The target is the XamI restriction endonuclease from Actinomycetes, or possibly a single domain of it.

Target sequence: MLGSRKADIVVGLWDDRVLAIECKVSNSKVNSVKRIKNDAAVKARSWIQEFGTQLIVPAAVISGVFHPPNLLSAQADGLTIWWAHDLDQMVDWIRRTGG

The site combines a helix running from D92 to G98 and the terminal G99 with a loop and strand from W14 to R17, a loop from T53 to L55, and the strand residue T80. The binder is an antibody Fv.

Starting design: VH: EVQLVQSGAEVKKPGSSVKVSCKASGYTSTYSLINWVRQAPGQGLEWMGEIRTNNGRTFYAQKFQGRVTITADKSTSTAYMELSSLRSEDTAVYYCARRDLTPYDPSPKYYWGQGTTVTVSS VL: DIQMTQSPSSLSASVGDRVTITCRISENVEDGLAWYQQKPGKAPKLLIYAADFLQDGVPSRFSGSGSGTDFTLTISSLQPEDFATYYCQHKYKHIRTFGQGTKLEIK

In silico complex, binder last:
Amino acid sequence: MLGSRKADIVVGLWDDRVLAIECKVSNSKVNSVKRIKNDAAVKARSWIQEFGTQLIVPAAVISGVFHPPNLLSAQADGLTIWWAHDLDQMVDWIRRTGG
Amino acid sequence: EVQLVQSGAEVKKPGSSVKVSCKASGYTSTYSLINWVRQAPGQGLEWMGEIRTNNGRTFYAQKFQGRVTITADKSTSTAYMELSSLRSEDTAVYYCARRDLTPYDPSPKYYWGQGTTVTVSS
Amino acid sequence: DIQMTQSPSSLSASVGDRVTITCRISENVEDGLAWYQQKPGKAPKLLIYAADFLQDGVPSRFSGSGSGTDFTLTISSLQPEDFATYYCQHKYKHIRTFGQGTKLEIK
């Protein structure tokens, strides 16, 4: 458990923040609303309210079919998003926090 | 635009202490990583230590362990570096460098103070 | 004790030249290396962080490479404003250390 909610993966960052990662798979544009907007983005808002952005970075690793406006909306809620087939971008992001 | 203003130049005697301040103004994040770096005349850069304002953790170079104390006051957006038991070789320009953290962009945004000259002479 | 050797200590070059500066570290620091530029009387300026990431606002003629123990800063076509002193800085277990510097002078 991370605060009042569970994260799939928890990573300590070089800057002492915590990266809280949700792994989501969707097989349709409709399902992407449930996976991202109604699940991961809700967790992101809750963690930011509970811990603040100085302590936590909410994120999702996604695979399958997602509707781009739903991804953009989730990012506006404070969710950082990476595609499962391109996790090198996540590794690079984590490396940059050590800079 | 974030601006860092350091306290003015100081002349100190050996054995005394100096405390240099570094105040941030303009837009800043809720917490920062604040580093102190010095440079003796004609010499290279020397990292002294860092404070993380989210949790108060400090890290000091081994050379300065026991003599340096770095603190921060979040309410005034001001960091301090205090160096005790001063010697002539502590004569240098002291810089603060502030890295502000953002939730979506991991790239460091570094801001540097103008430097504070500390002269230690008998 | 981590040893750090920055080479060369000084370098003369002309506008348009390709310049390479190296930093060798006795311990594996992974990508924990940055490059700084400093002009006389000024605070240092971060150029490259985490070995190969270009800092925002730094010209693309600057690049960093390497990992582990051997790192390189390259300036692909030297400009008049690039004459300065360059420092590598490694980070290991949250402790940072600067190299001794490389003074880049006009030929």

Binder residues are marked heavy or light and numbered sequentially along each chain; unmarked residues belong to the target. All structures and binding effects described here come from computation rather than from experiment. Each round is compared with the baseline, the best design up to that point.

Round 1 tries heavy Y104V in CDR-H3, and predicted binding is essentially unchanged. The tyrosine only grazes W93 and the valine has no stable contact, so there seems to be little to lose. The starting design remains the baseline.

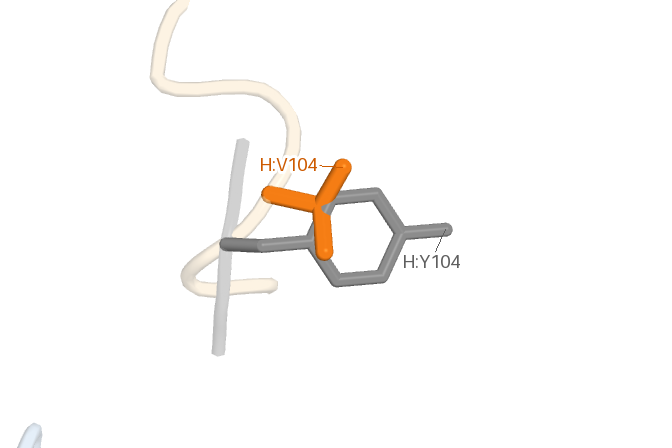
Heavy Y104V, with the old side chain in gray and the new one in orange; target residues, blue in other close-ups, are too distant to appear. Dashes in these pictures mark polar contacts in a single prediction; the text follows the consensus of the predictions, so the two can differ.

Round 2, light D52L in CDR-L2, brings a large predicted loss and is dropped. The aspartate forms a salt bridge with R95 on the helix, which leucine, similar in size but uncharged, cannot do. The variant cannot be placed reliably on the target, so the missing charge pair is an inferred cause.

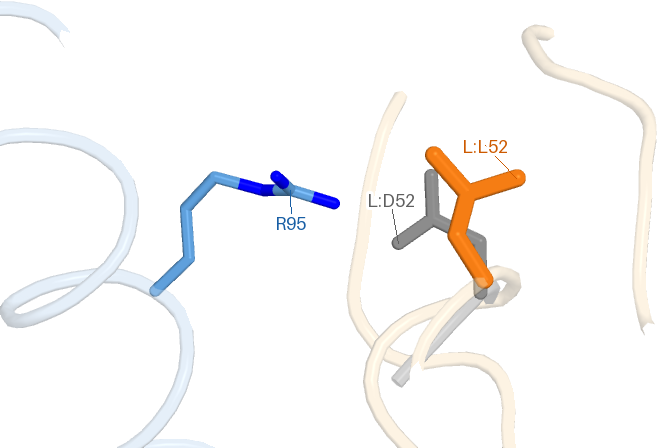
Light D52L beside R95, with the variant overlaid on the baseline pose.

In round 3, heavy L101W in CDR-H3 is predicted to be neutral. Both side chains rest against D15. Contacts appear elsewhere, including a backbone hydrogen bond from heavy P103 to R17, while heavy R57 loses its packing with D16 and light K91 with G98. These shifts may cancel out, and the leucine stays.

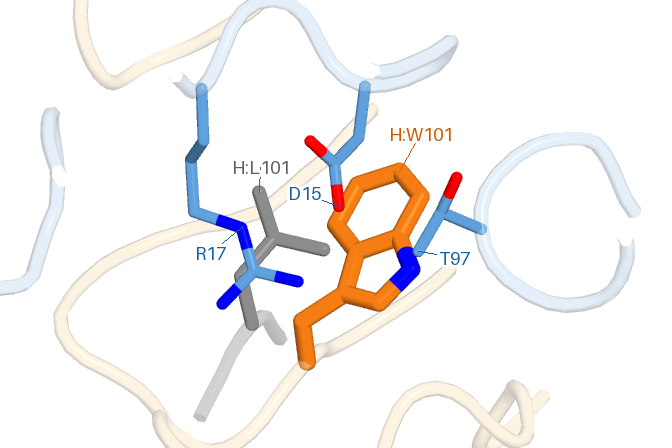
Heavy L101W with D15, R17 and T97.

Round 4 combines heavy R57G, light D31G and light D52G, for a large predicted loss. In the baseline, heavy R57 pairs with the acidic D16, and both light-chain aspartates pair with R95. Glycines remove those salt bridges and may loosen the loops as well. No dependable pose emerges and the individual effects cannot be separated; the set is discarded.

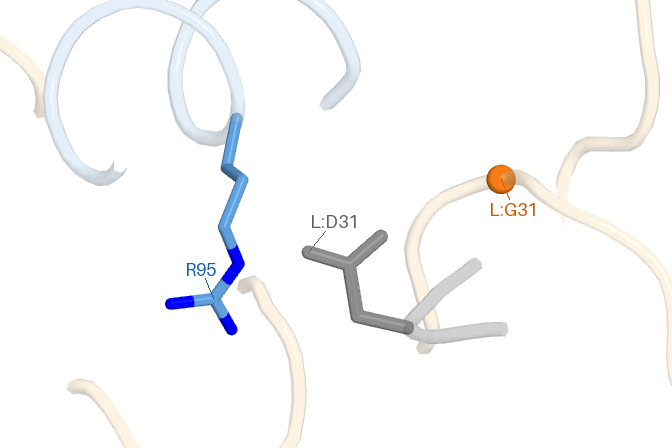
Light D31G near R95, with the variant superimposed on the baseline pose.

Round 5 makes heavy N55T in CDR-H2 and yields a predicted gain. Threonine hydrogen-bonds to D16 as asparagine does, and also packs against it, plausibly because its branched side chain offers a methyl group beside the hydroxyl. Neighbouring heavy N54 gains a hydrogen bond to the D15 backbone, although heavy Y31 loses its packing with R17. The substitution enters the baseline.

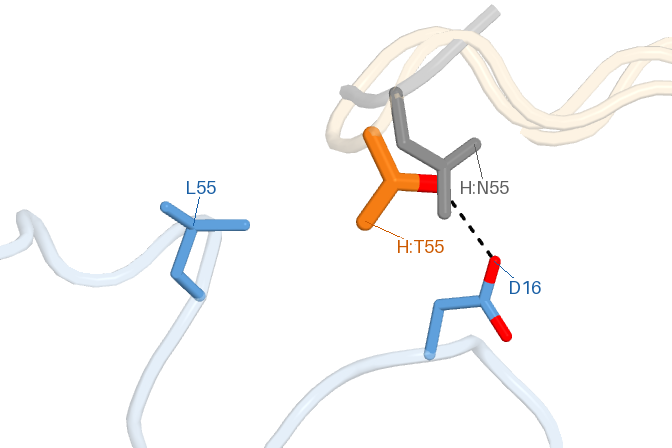
Heavy N55T with D16 and L55.

In round 6, light K91R in CDR-L3 gives a predicted gain and is carried forward. Like lysine, arginine lies against W14 and G98 and hydrogen-bonds to the G98 backbone. Elsewhere, heavy R99 loses its bond to the backbone of target R96. The contacts do not explain the gain, though a flat guanidinium group may suit the tryptophan ring better.

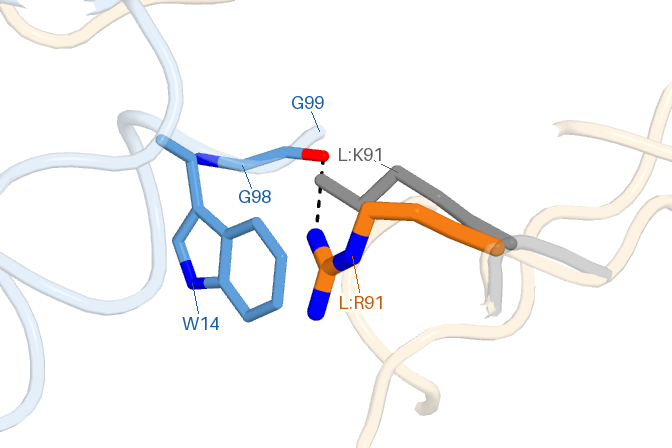
Light K91R with W14, G98 and G99.

Round 7 tests heavy T55N, heavy Y104P and light F53Y together, and the predicted loss is large. Reverting heavy T55 gives up its packing with D16. The proline trades contact with G78 for a backbone hydrogen bond to W93, and the heavy T102 bond to R17 disappears. Light Y53 keeps the ring's packing on the helix and adds hydrogen bonds to D92 and R95. Undoing round 5 probably contributes, but this round isolates no cause, and nothing is kept.

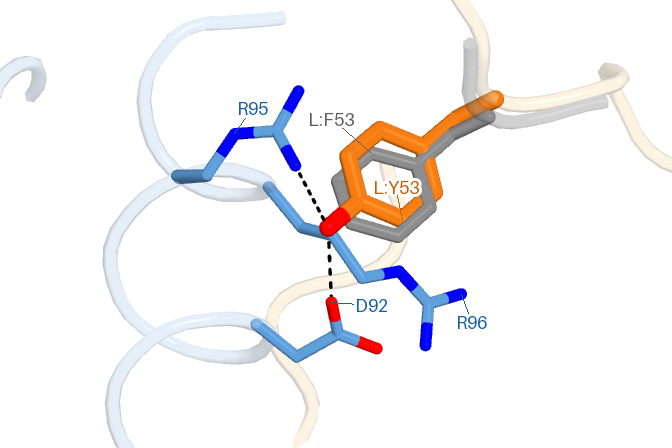
Light F53Y with D92, R95 and R96.

Round 8 changes a framework position, light Y49I, at a predicted loss. Isoleucine still touches target R96 and G99, but lacks the tyrosine's hydrogen bond to that arginine, and heavy P108 comes away from G99. The hydroxyl, the ring or both appear useful, so the tyrosine is retained.

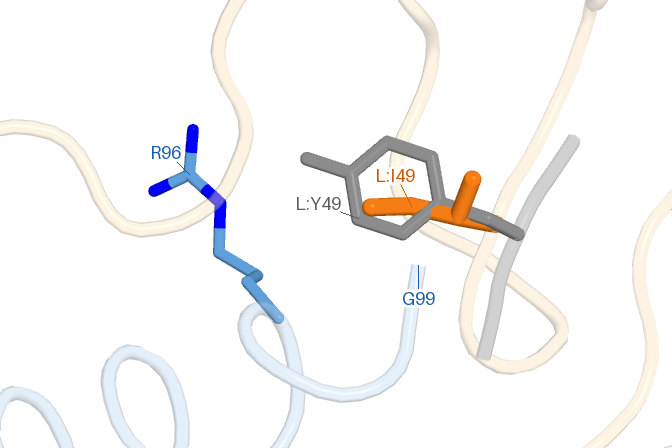
Light Y49I with target R96 and G99.

Heavy T55N, heavy T102G and heavy Y104G make up round 9, a predicted loss. In that order, the positions give up packing with D16, a backbone hydrogen bond to R17 and packing with G78. New contacts from heavy Y31 and heavy R99 evidently do not compensate. The reversion, a more flexible CDR-H3, or both could be responsible, and the baseline stands.

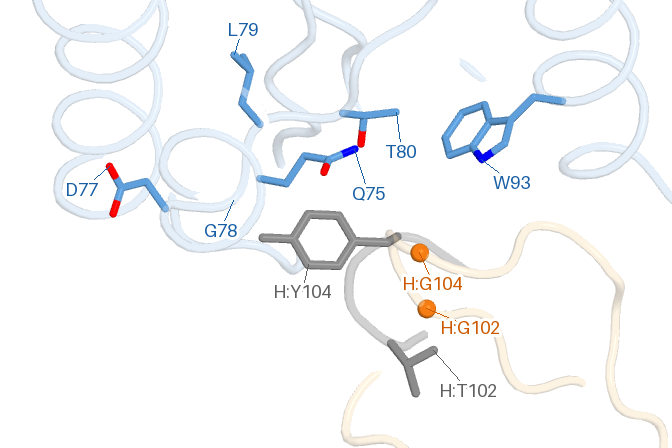
Heavy Y104G and heavy T102G, with target residues including G78, T80 and W93.

Round 10 joins heavy Y104V, light Y49T and light D52Y; the result is a predicted loss, and none is adopted. The valine leaves G78 and only brushes W93. The threonine reaches G99 but not target R96, and the new tyrosine offers no lasting replacement for the R95 salt bridge. Earlier single substitutions point toward the light-chain positions, though they used different replacements.

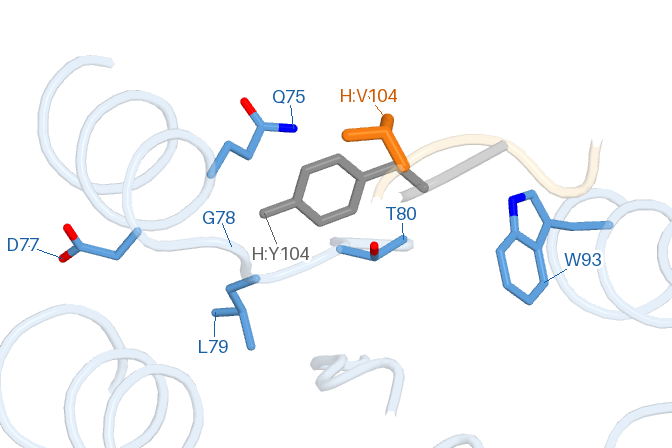
Heavy Y104V, with target residues including G78, T80 and W93.

In round 11, heavy N54L in CDR-H2 produces a predicted loss. The asparagine packs against Q54 and hydrogen-bonds to the backbones of D15 and Q54, linking separate target loops. Leucine has no polar side-chain group and settles against L55 instead, while heavy T55 loses its packing with D16. The hydrophobic contact seems a poor exchange, and the asparagine stays.

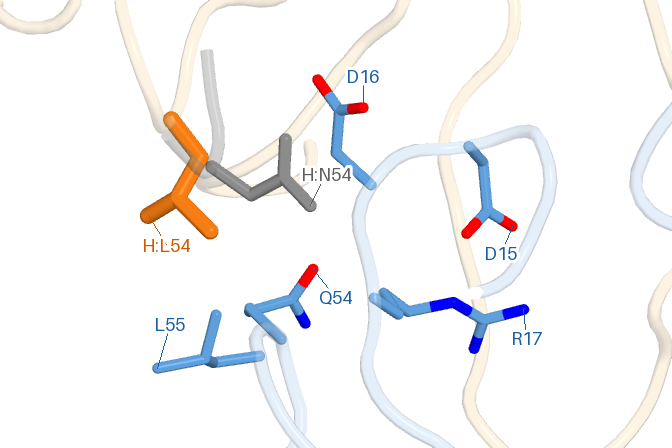
Heavy N54L with D15, D16, R17, Q54 and L55.

Round 12 combines heavy S32A, heavy Y104P and light E30G, for a predicted gain. Neither heavy position 32 nor light position 30 has a persistent target contact, before or after. The proline gives up G78 and makes a backbone hydrogen bond to R17 as heavy T102 loses its own, and heavy Y31 gains a hydrogen bond to Q54. Proline may help shape CDR-H3, but it also appears in the losing set of round 7 and cannot be credited alone. All three join the baseline.

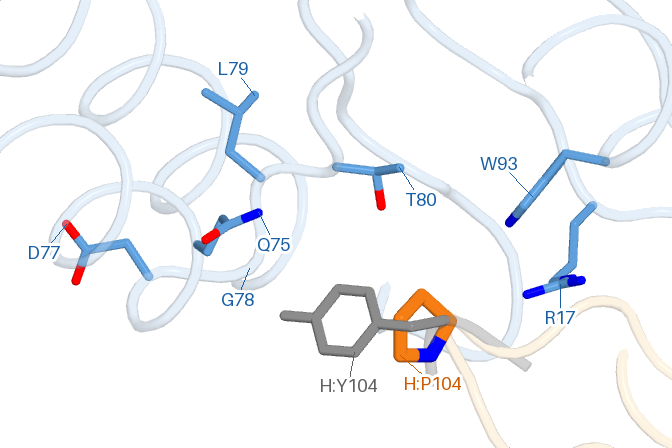
Heavy Y104P, with target residues including R17, G78 and W93.

Round 13 repeats heavy N54L on this new baseline, and the predicted loss is now large. Leucine again swaps the bonds to the D15 and Q54 backbones for contact with L55. Hydrogen bonds also vanish between heavy Y31 and Q54, heavy P104 and R17, and light Y49 and target R96, although heavy Y110 gains one to G99. This wider disruption may explain the greater cost. The substitution is rejected.

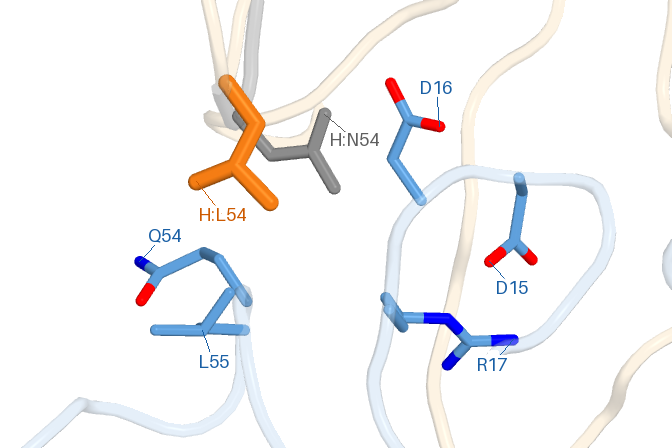
Heavy N54L among D15, D16, R17, Q54 and L55.

Round 14 takes light F53Y in CDR-L2 on its own and shows a predicted loss. Either ring lies across D92, R95 and R96 of the target, and the hydroxyl adds hydrogen bonds to D92 and R95, so the contacts do not account for the result. One possibility is that shedding water from the hydroxyl costs more than those bonds return. Phenylalanine is kept.

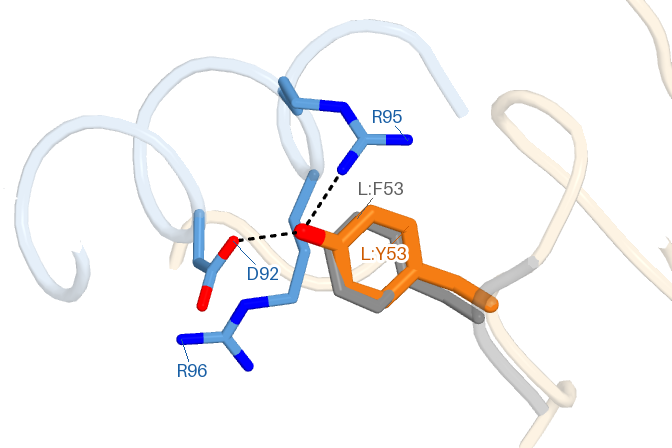
Light F53Y beside D92, R95 and R96.

Round 15 applies heavy R57E, heavy Y110D and light Y49F, with a large predicted loss and no trustworthy pose. Glutamate puts a negative charge where arginine paired with D16, making repulsion a likely contributor. Aspartate replaces a tyrosine that only skims G99, and phenylalanine lacks the hydroxyl available to bond with target R96. Their shares are unknown, and the baseline is unchanged.

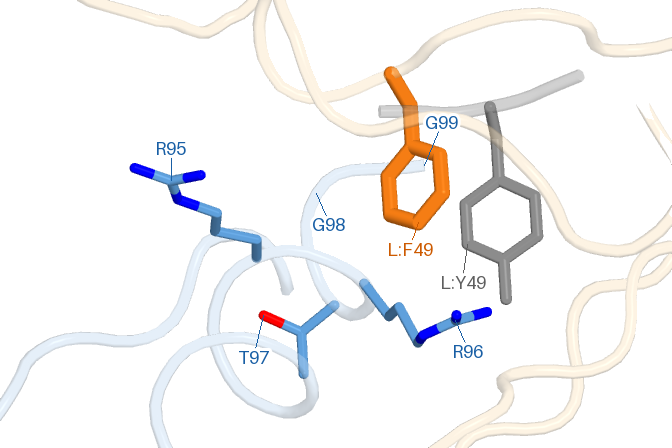
Light Y49F with target residues R95 to G99, the variant overlaid on the baseline pose.

The best design overall is that of round 12, carrying heavy S32A, heavy N55T, heavy Y104P, light E30G and light K91R. It shows a large predicted gain over the start, and its interface is modelled with confidence.

Final design: VH: EVQLVQSGAEVKKPGSSVKVSCKASGYTSTYALINWVRQAPGQGLEWMGEIRTNTGRTFYAQKFQGRVTITADKSTSTAYMELSSLRSEDTAVYYCARRDLTPPDPSPKYYWGQGTTVTVSS VL: DIQMTQSPSSLSASVGDRVTITCRISENVGDGLAWYQQKPGKAPKLLIYAADFLQDGVPSRFSGSGSGTDFTLTISSLQPEDFATYYCQHRYKHIRTFGQGTKLEIK

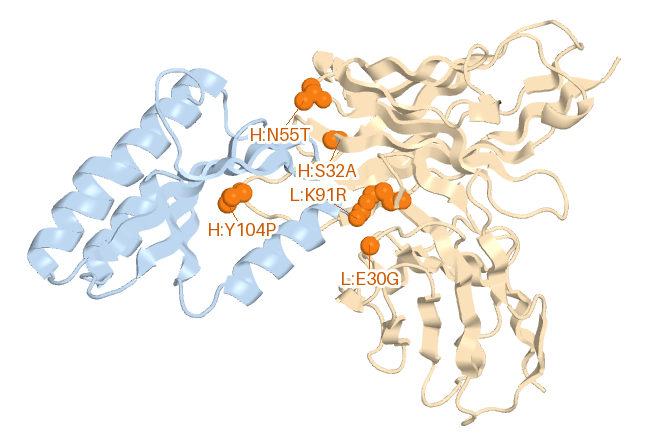
The final complex, with the target in pale blue, the binder in pale orange and the side chains that differ from the start as orange spheres.

For this target, the predictions favor complementary charges: arginines at heavy 52 and 57 for D16, and aspartates at light 31 and 52 for R95. Around D15, D16 and Q54 they favor compact polar side chains, asparagine at heavy 54 and threonine at heavy 55. Along the helix they prefer tyrosine at light 49 and phenylalanine at light 53, with arginine at light 91 against W14 and G98. CDR-H3 supplies backbone hydrogen bonds to R17 and proline packing, notably from heavy P106 on the helix, while heavy 101 accepts leucine or tryptophan against D15.

The changes to avoid, by the same predictions, are removing or reversing the paired charges, placing leucine at heavy 54, shrinking light Y49, and adding a hydroxyl to light F53, where extra hydrogen bonds come with weaker predicted binding.